# Changing a nanobody against an archaeal dodecin domain-containing protein

Target, a dodecin domain-containing protein from Archaea: MAQQTETRTNDQQHTHRTAKVIEIVGSSTHGFEDAIDNALADARSTTRGITGAQVKNMSIECDNGEVTEYKADLKVAFGIERTQEP

Starting nanobody, numbered sequentially along the chain: QVQLQESGGGLVQAGGSLRLSCAASGRDSLRVLTGWFRQAPGKEREFVAAIRAFSKRTKYVDSVKGRFTISRDNSKNTVYLEMNSLKPEDTAVYYCGAGDPKDDLSDRPDEYDYWGQGTQVTVSS

Predicted structure:
Amino acid sequence: MAQQTETRTNDQQHTHRTAKVIEIVGSSTHGFEDAIDNALADARSTTRGITGAQVKNMSIECDNGEVTEYKADLKVAFGIERTQEP
Amino acid sequence: QVQLQESGGGLVQAGGSLRLSCAASGRDSLRVLTGWFRQAPGKEREFVAAIRAFSKRTKYVDSVKGRFTISRDNSKNTVYLEMNSLKPEDTAVYYCGAGDPKDDLSDRPDEYDYWGQGTQVTVSS
């Protein structure tokens, strides 16, 4: 019973799947994983339903041989929930 | 939406140990920062520890450093607080909070958007 209900939910998900793609650059003074965390947090501030992300580029900034910033460029995909009609 | 459920509280003797869990569920339940706070009767909610989702960098209030360890299991979307060498002063309701704050290891409660209902920890002498 519960399996059949979950299966029907997945079928409905198939018919409503729409994605937005945005590019976001996250930065951190601590490392690339922090920069990714920050990019995803910023993406969530403007929309909901992140379905995936692709790291397009990673770069660093240096001053006098010391790393001062880690940057991660992400393409972030969002699932869009249709609220009007299925 | 994001729902947080604390567990693992209870009564323990001074010097003992407890492990608290904060399980997150719901759509968009993975947040950048998860933190533990505690509130004793008549006091304001006090920061205890926080952990970031991917980097797993942590912050602790000084009074718990060396005794408490925060950790995260991303496969279960669950954050843990391992509490060792417990003292009566640790007695409080422990809350987990989750958010995406601009301060990357915020100790301020207003930077956390979602909260659990709390779990009681009582340390007897």

Structures and binding outcomes alike were computed from modelled interfaces, not measured.

## Step 1: R to Y at position 52, D to V at position 100

These changes in the nanobody's CDR2 and CDR3 loops lowered computed binding. R52 had formed salt bridges with target D34 and D37 and a hydrogen bond with N38, while binder D100 had paired with target R44. The variant could not be placed reliably, plausibly because neutral side chains removed both attractions.

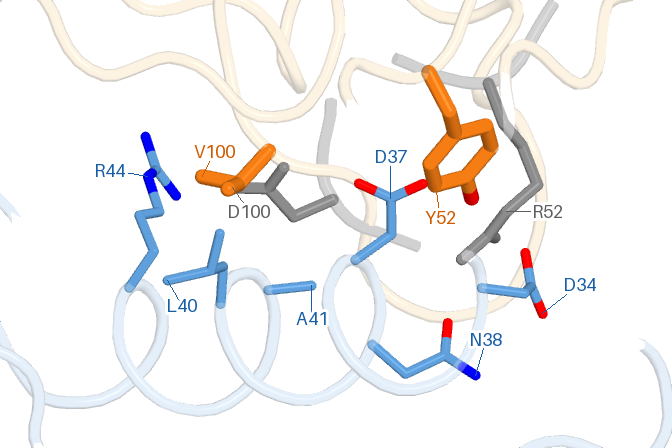
R to Y at position 52 and D to V at position 100, with old side chains gray, new ones orange, and target D34, D37, N38 and R44 blue. Here and below, any dashes link polar atoms that lie close in one sampled model; some don't hold up in repeat predictions, and the text doesn't count them.

## Step 2: F to V at position 54, S to T at position 55

This CDR2 variant underperformed the parent sequence in silico. F54 had rested against target I36, D37 and L40, and binder S55 had hydrogen-bonded to target D34. Valine has less reach and threonine adds a methyl group, so either might have spoiled the fit, but no dependable structure emerged.

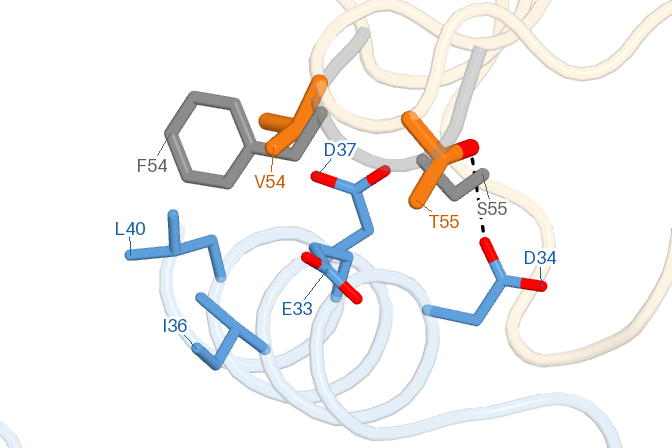
F to V at position 54 and S to T at position 55, beside target E33, D34, I36, D37 and L40.

## Step 3: D to H at position 28, R to N at position 57

By the model, this pair was less likely to bind. In CDR1, D28 had hydrogen-bonded to the backbone of target G49; in CDR2, R57 had lain against target H30 and paired with D34. Both changes removed a charge from a contact residue, though the resulting geometry was uncertain.

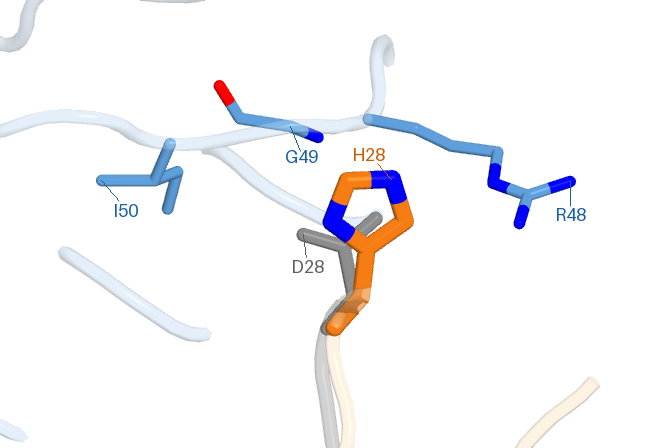
D to H at position 28, overlaid on the parent pose near target R48, G49 and I50.

## Step 4: R to D at position 52, D to A at position 100

Computed binding went down, and the starting design remained the parent sequence. No clear binding mode was found. In the old arrangement, binder D52 would have faced the like charges of target D34 and D37, and alanine could not have paired with target R44.

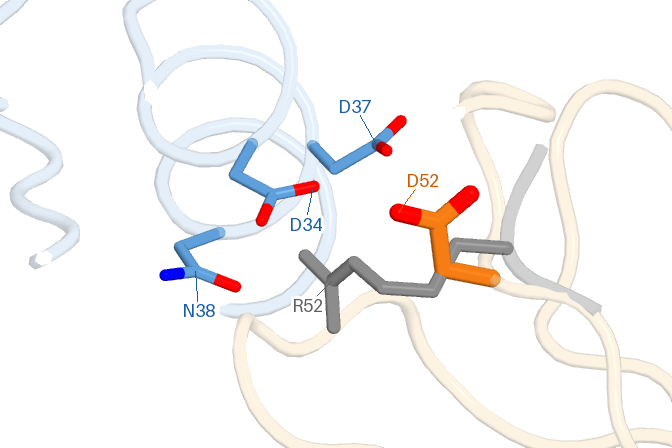
R to D at position 52, overlaid on the parent pose near target D34, D37 and N38.

## Step 5: R to N at position 31, F to I at position 54

The variant outperformed the parent sequence in silico and replaced it. In CDR1, R31 had held a positive charge near target R44, which neutral N31 only grazed. Binder I54 kept the backbone hydrogen bond to target D37 and packed against E33 and D37, leaving I36 and L40. Binder S55 gained a hydrogen bond to target D37, while binder R57 lost its packing against target D34. Relief of repulsion was a plausible cause, but neither change was tested alone.

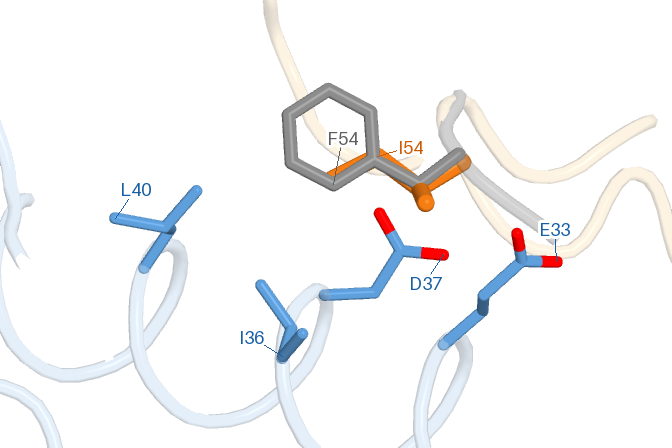
F to I at position 54, beside target E33, I36, D37 and L40.

## Step 6: D to N at position 28, R to E at position 57

Computed binding fell sharply. Binder D28 had hydrogen-bonded to the target backbone at G49 and I50, bonds that a neutral amide might hold more weakly. Glutamate at 57 probably turned attraction to target D34 into repulsion, although the model settled on no reliable complex.

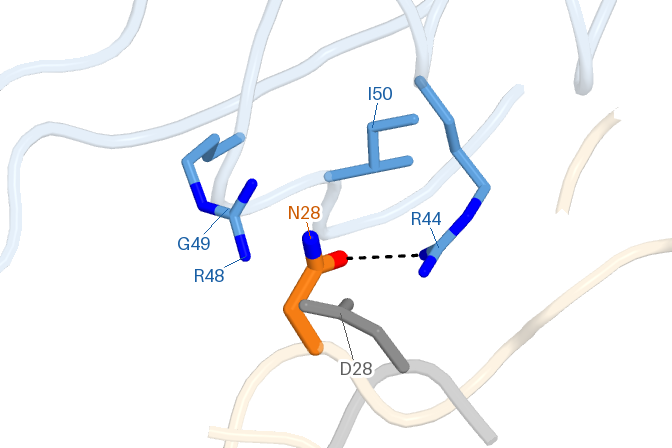
D to N at position 28, near target R44, R48, G49 and I50.

## Step 7: N to Q at position 31, R to N at position 57

These two amides left the nanobody less likely to bind, by the model, and its placement unresolved. Binder N31 had only brushed target R44, whereas binder R57 had engaged target H30 and D34. Losing the arginine's reach and charge seemed the likelier explanation.

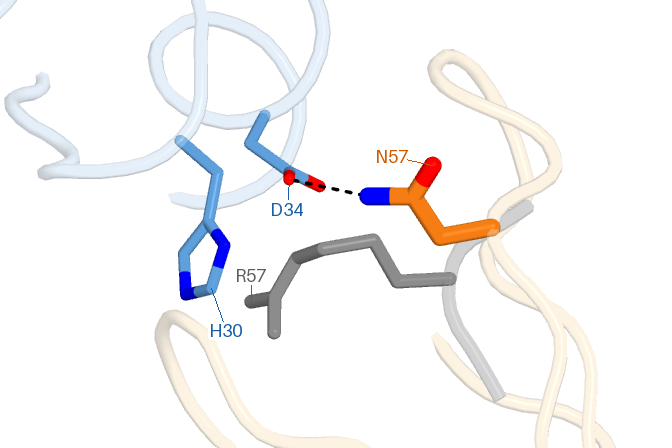
R to N at position 57, beside target H30 and D34.

## Step 8: L to F at position 30, Y to L at position 114

Computed binding went up, and both changes were carried forward. In CDR1, L30 had made a backbone hydrogen bond to target R44; F30 instead lay against target I50, perhaps burying more nonpolar surface. Position 114, in CDR3, made no lasting contact before or after, so its contribution was unknown.

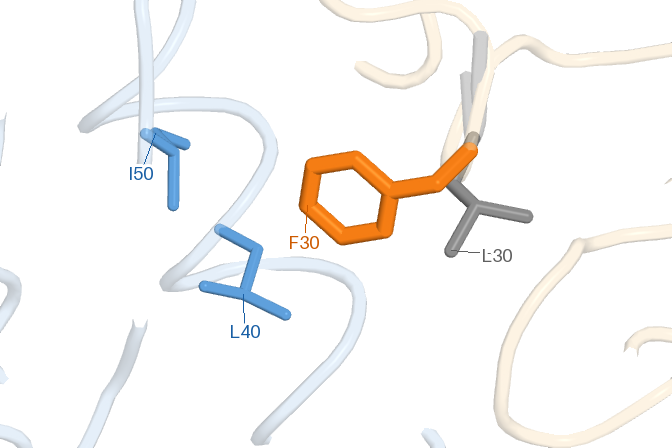
L to F at position 30, near target L40 and I50.

## Step 9: F to W at position 30, R to H at position 57

This combination underperformed by a wide margin in silico. The larger W30 reached target L40 as well as I50, and binder D103 gained a hydrogen bond to target N38. Binder H57, however, offered target D34 a hydrogen bond in place of a salt bridge and lost the packing against H30. Histidine is mostly neutral, and the lost charge may have outweighed the added contacts.

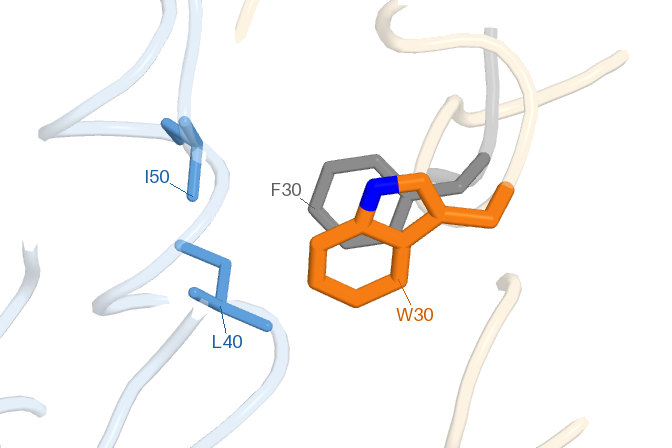
F to W at position 30, near target L40 and I50.

## Step 10: R to N at position 52, I to N at position 54

The model judged this CDR2 variant far less likely to bind and gave it no trustworthy orientation. Binder R52 had paired with target D34, and binder I54 had by now settled against target I36, D37 and L40. Short, neutral and polar, asparagine presumably suited neither the acidic site nor the nonpolar patch.

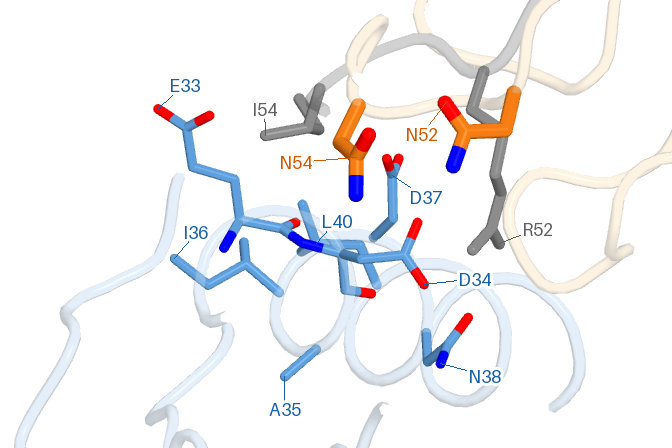
R to N at position 52 and I to N at position 54, overlaid on the parent pose near target D34, I36, D37, N38 and L40.

## Step 11: R to Q at position 57, P to A at position 101

A large drop in computed binding followed. Binder Q57 merely grazed target D34, without the arginine's salt bridge or its contact with target H30. In CDR3, alanine gave up the proline's packing against target A41 and R44. Either loss could have mattered, and a new contact between binder K102 and target N38 did not compensate.

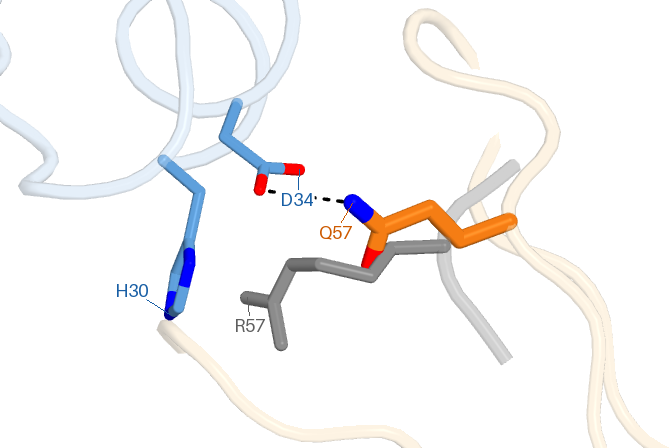
R to Q at position 57, beside target H30 and D34.

## Step 12: L to V at position 105, L to Y at position 114

With these CDR3 changes the nanobody was more likely to bind, by the model, and became the parent sequence. Position 105 had no persistent contact in either form, and the restored Y114 only brushed target R48. Elsewhere in the loop, binder K102 gained packing against target N38 and D42, and binder D103 a backbone hydrogen bond to target N38. The benefit may thus have been indirect, through the loop's shape.

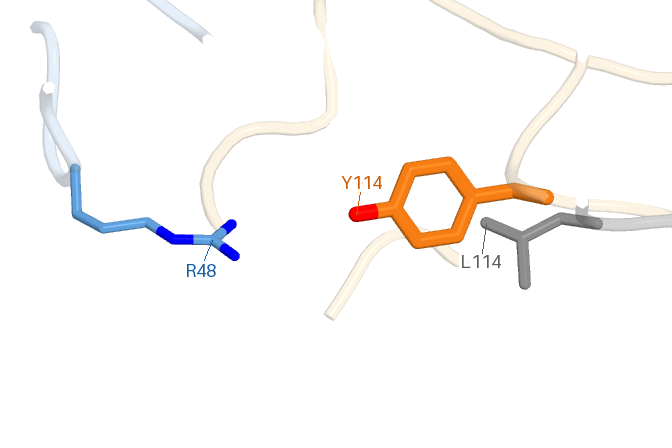
L to Y at position 114, near target R48.

## Step 13: F to L at position 30, V to A at position 32

Shrinking these CDR1 side chains sent computed binding steeply down. In the parent sequence, F30 now made a backbone hydrogen bond to target R44, and V32 sat against target L40 and A41. Their replacements made only glancing contacts. Binder R52, I54 and S55 also lost interactions, suggesting that CDR1 helped to seat CDR2.

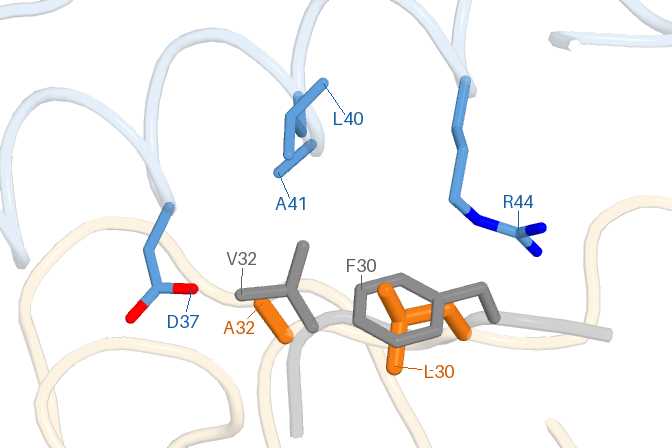
F to L at position 30 and V to A at position 32, beside target D37, L40, A41 and R44.

## Step 14: R to E at position 27, Y to F at position 114

In silico, the pair underperformed the parent sequence. The charge reversal in CDR1 traded a salt bridge with target E81 for one with R48, plus a hydrogen bond to the G49 backbone. Binder F114 lost a light touch on target R48. Despite new CDR1 contacts, binder V32 came away from target L40 and A41, a possible cost of the rearrangement.

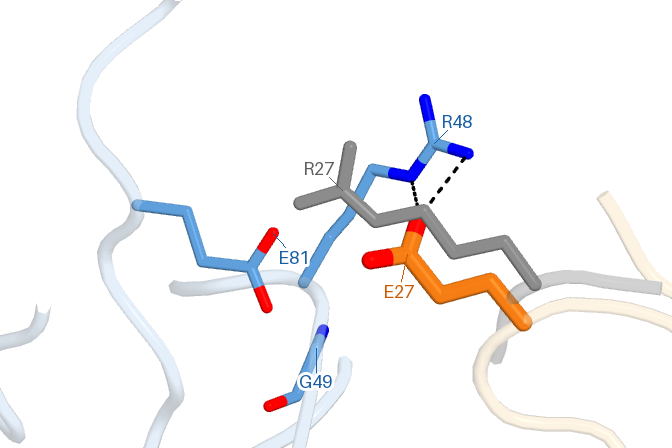
R to E at position 27, near target R48, G49 and E81.

## Step 15: N to W at position 31, R to D at position 57

Binding became much less likely, by the model. For all its bulk, binder W31 only skimmed target R44 and R48, while binder D57 set a negative charge beside target D34, where a salt bridge had been. That repulsion probably outweighed new salt bridges from binder D28 and D100 to target R44 and R48, respectively.

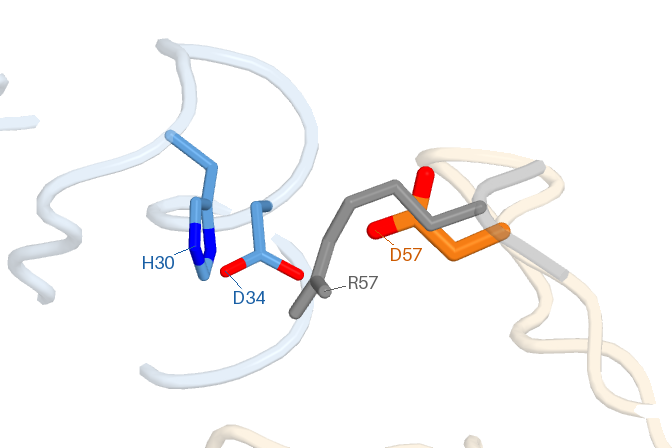
R to D at position 57, beside target H30 and D34.

## Step 16: R to S at position 52, D to Y at position 100

The variant heavily underperformed in silico, and its contacts could not be assigned. Binder R52 and D100 had paired with target D34 and R44, respectively. Hydroxyl groups can form hydrogen bonds but carry no charge, so both salt bridges were presumably lost.

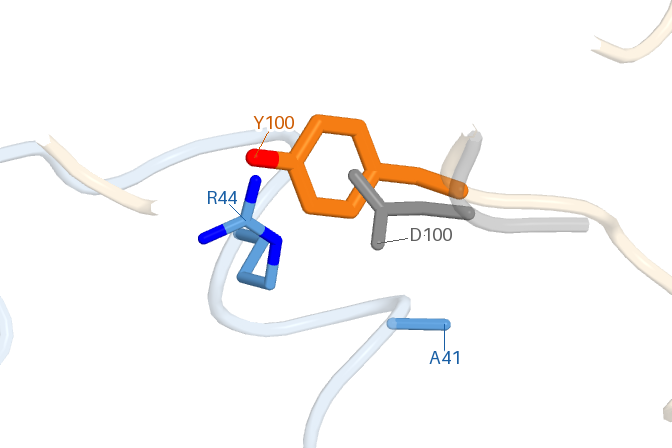
D to Y at position 100, overlaid on the parent pose near target A41 and R44.

## Step 17: R to F at position 27, D to A at position 28

Computed binding dropped greatly with these nonpolar CDR1 residues. Binder F27 lost the salt bridge to target E81 and scarcely reached G49. Binder A28 kept none of the aspartate's contacts with target R44, R48 and G49, and binder F30, V32 and S55 lost interactions too. This region of charges and accessible backbone appeared to favor polar partners.

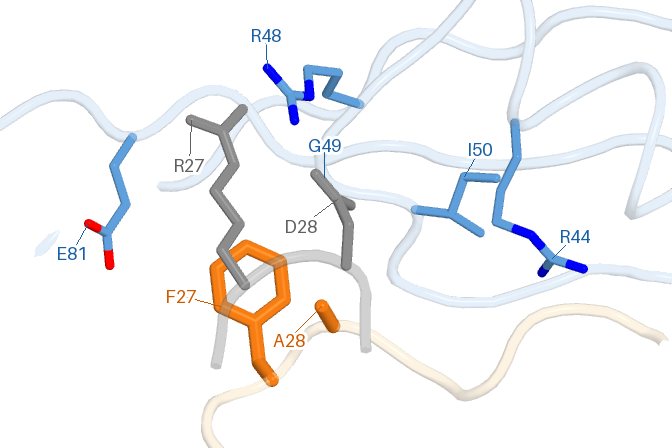
R to F at position 27 and D to A at position 28, near target R44, R48, G49 and E81.

## The final design

The best design came from step 12 and far outperformed the start in silico, with a confidently predicted interface. It carried L to F at position 30, R to N at position 31, F to I at position 54 and L to V at position 105.

Final sequence: QVQLQESGGGLVQAGGSLRLSCAASGRDSFNVLTGWFRQAPGKEREFVAAIRAISKRTKYVDSVKGRFTISRDNSKNTVYLEMNSLKPEDTAVYYCGAGDPKDDVSDRPDEYDYWGQGTQVTVSS

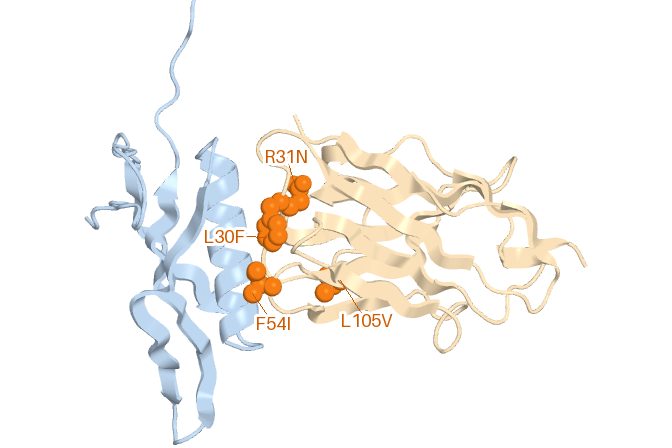
The final complex, with the target pale blue, the binder pale orange and side chains that differ from the start as orange spheres.

## What the target wanted

The predictions favored matching charges along the target's helix: binder R52 and R57 at target D34, binder K102 at target D42, and binder D100 at target R44. Nonpolar binder residues V32 and I54 covered the target's I36, L40 and A41, while binder S55 and D103 supplied hydrogen bonds. Beyond the helix, a positive side chain at binder position 27 met target E81, and aspartate at 28 held the target backbone at G49. The favored nanobody also had phenylalanine at 30, a small neutral residue at 31 and valine at 105.

Because changes came in pairs, these single-position preferences remained inferences. Still, every variant that replaced binder R52, R57, D28 or D100 lost computed binding. The predictions also argued against acids facing target D34, shrinking binder positions 30 and 32 together, and accepting extra contacts at the cost of an established salt bridge.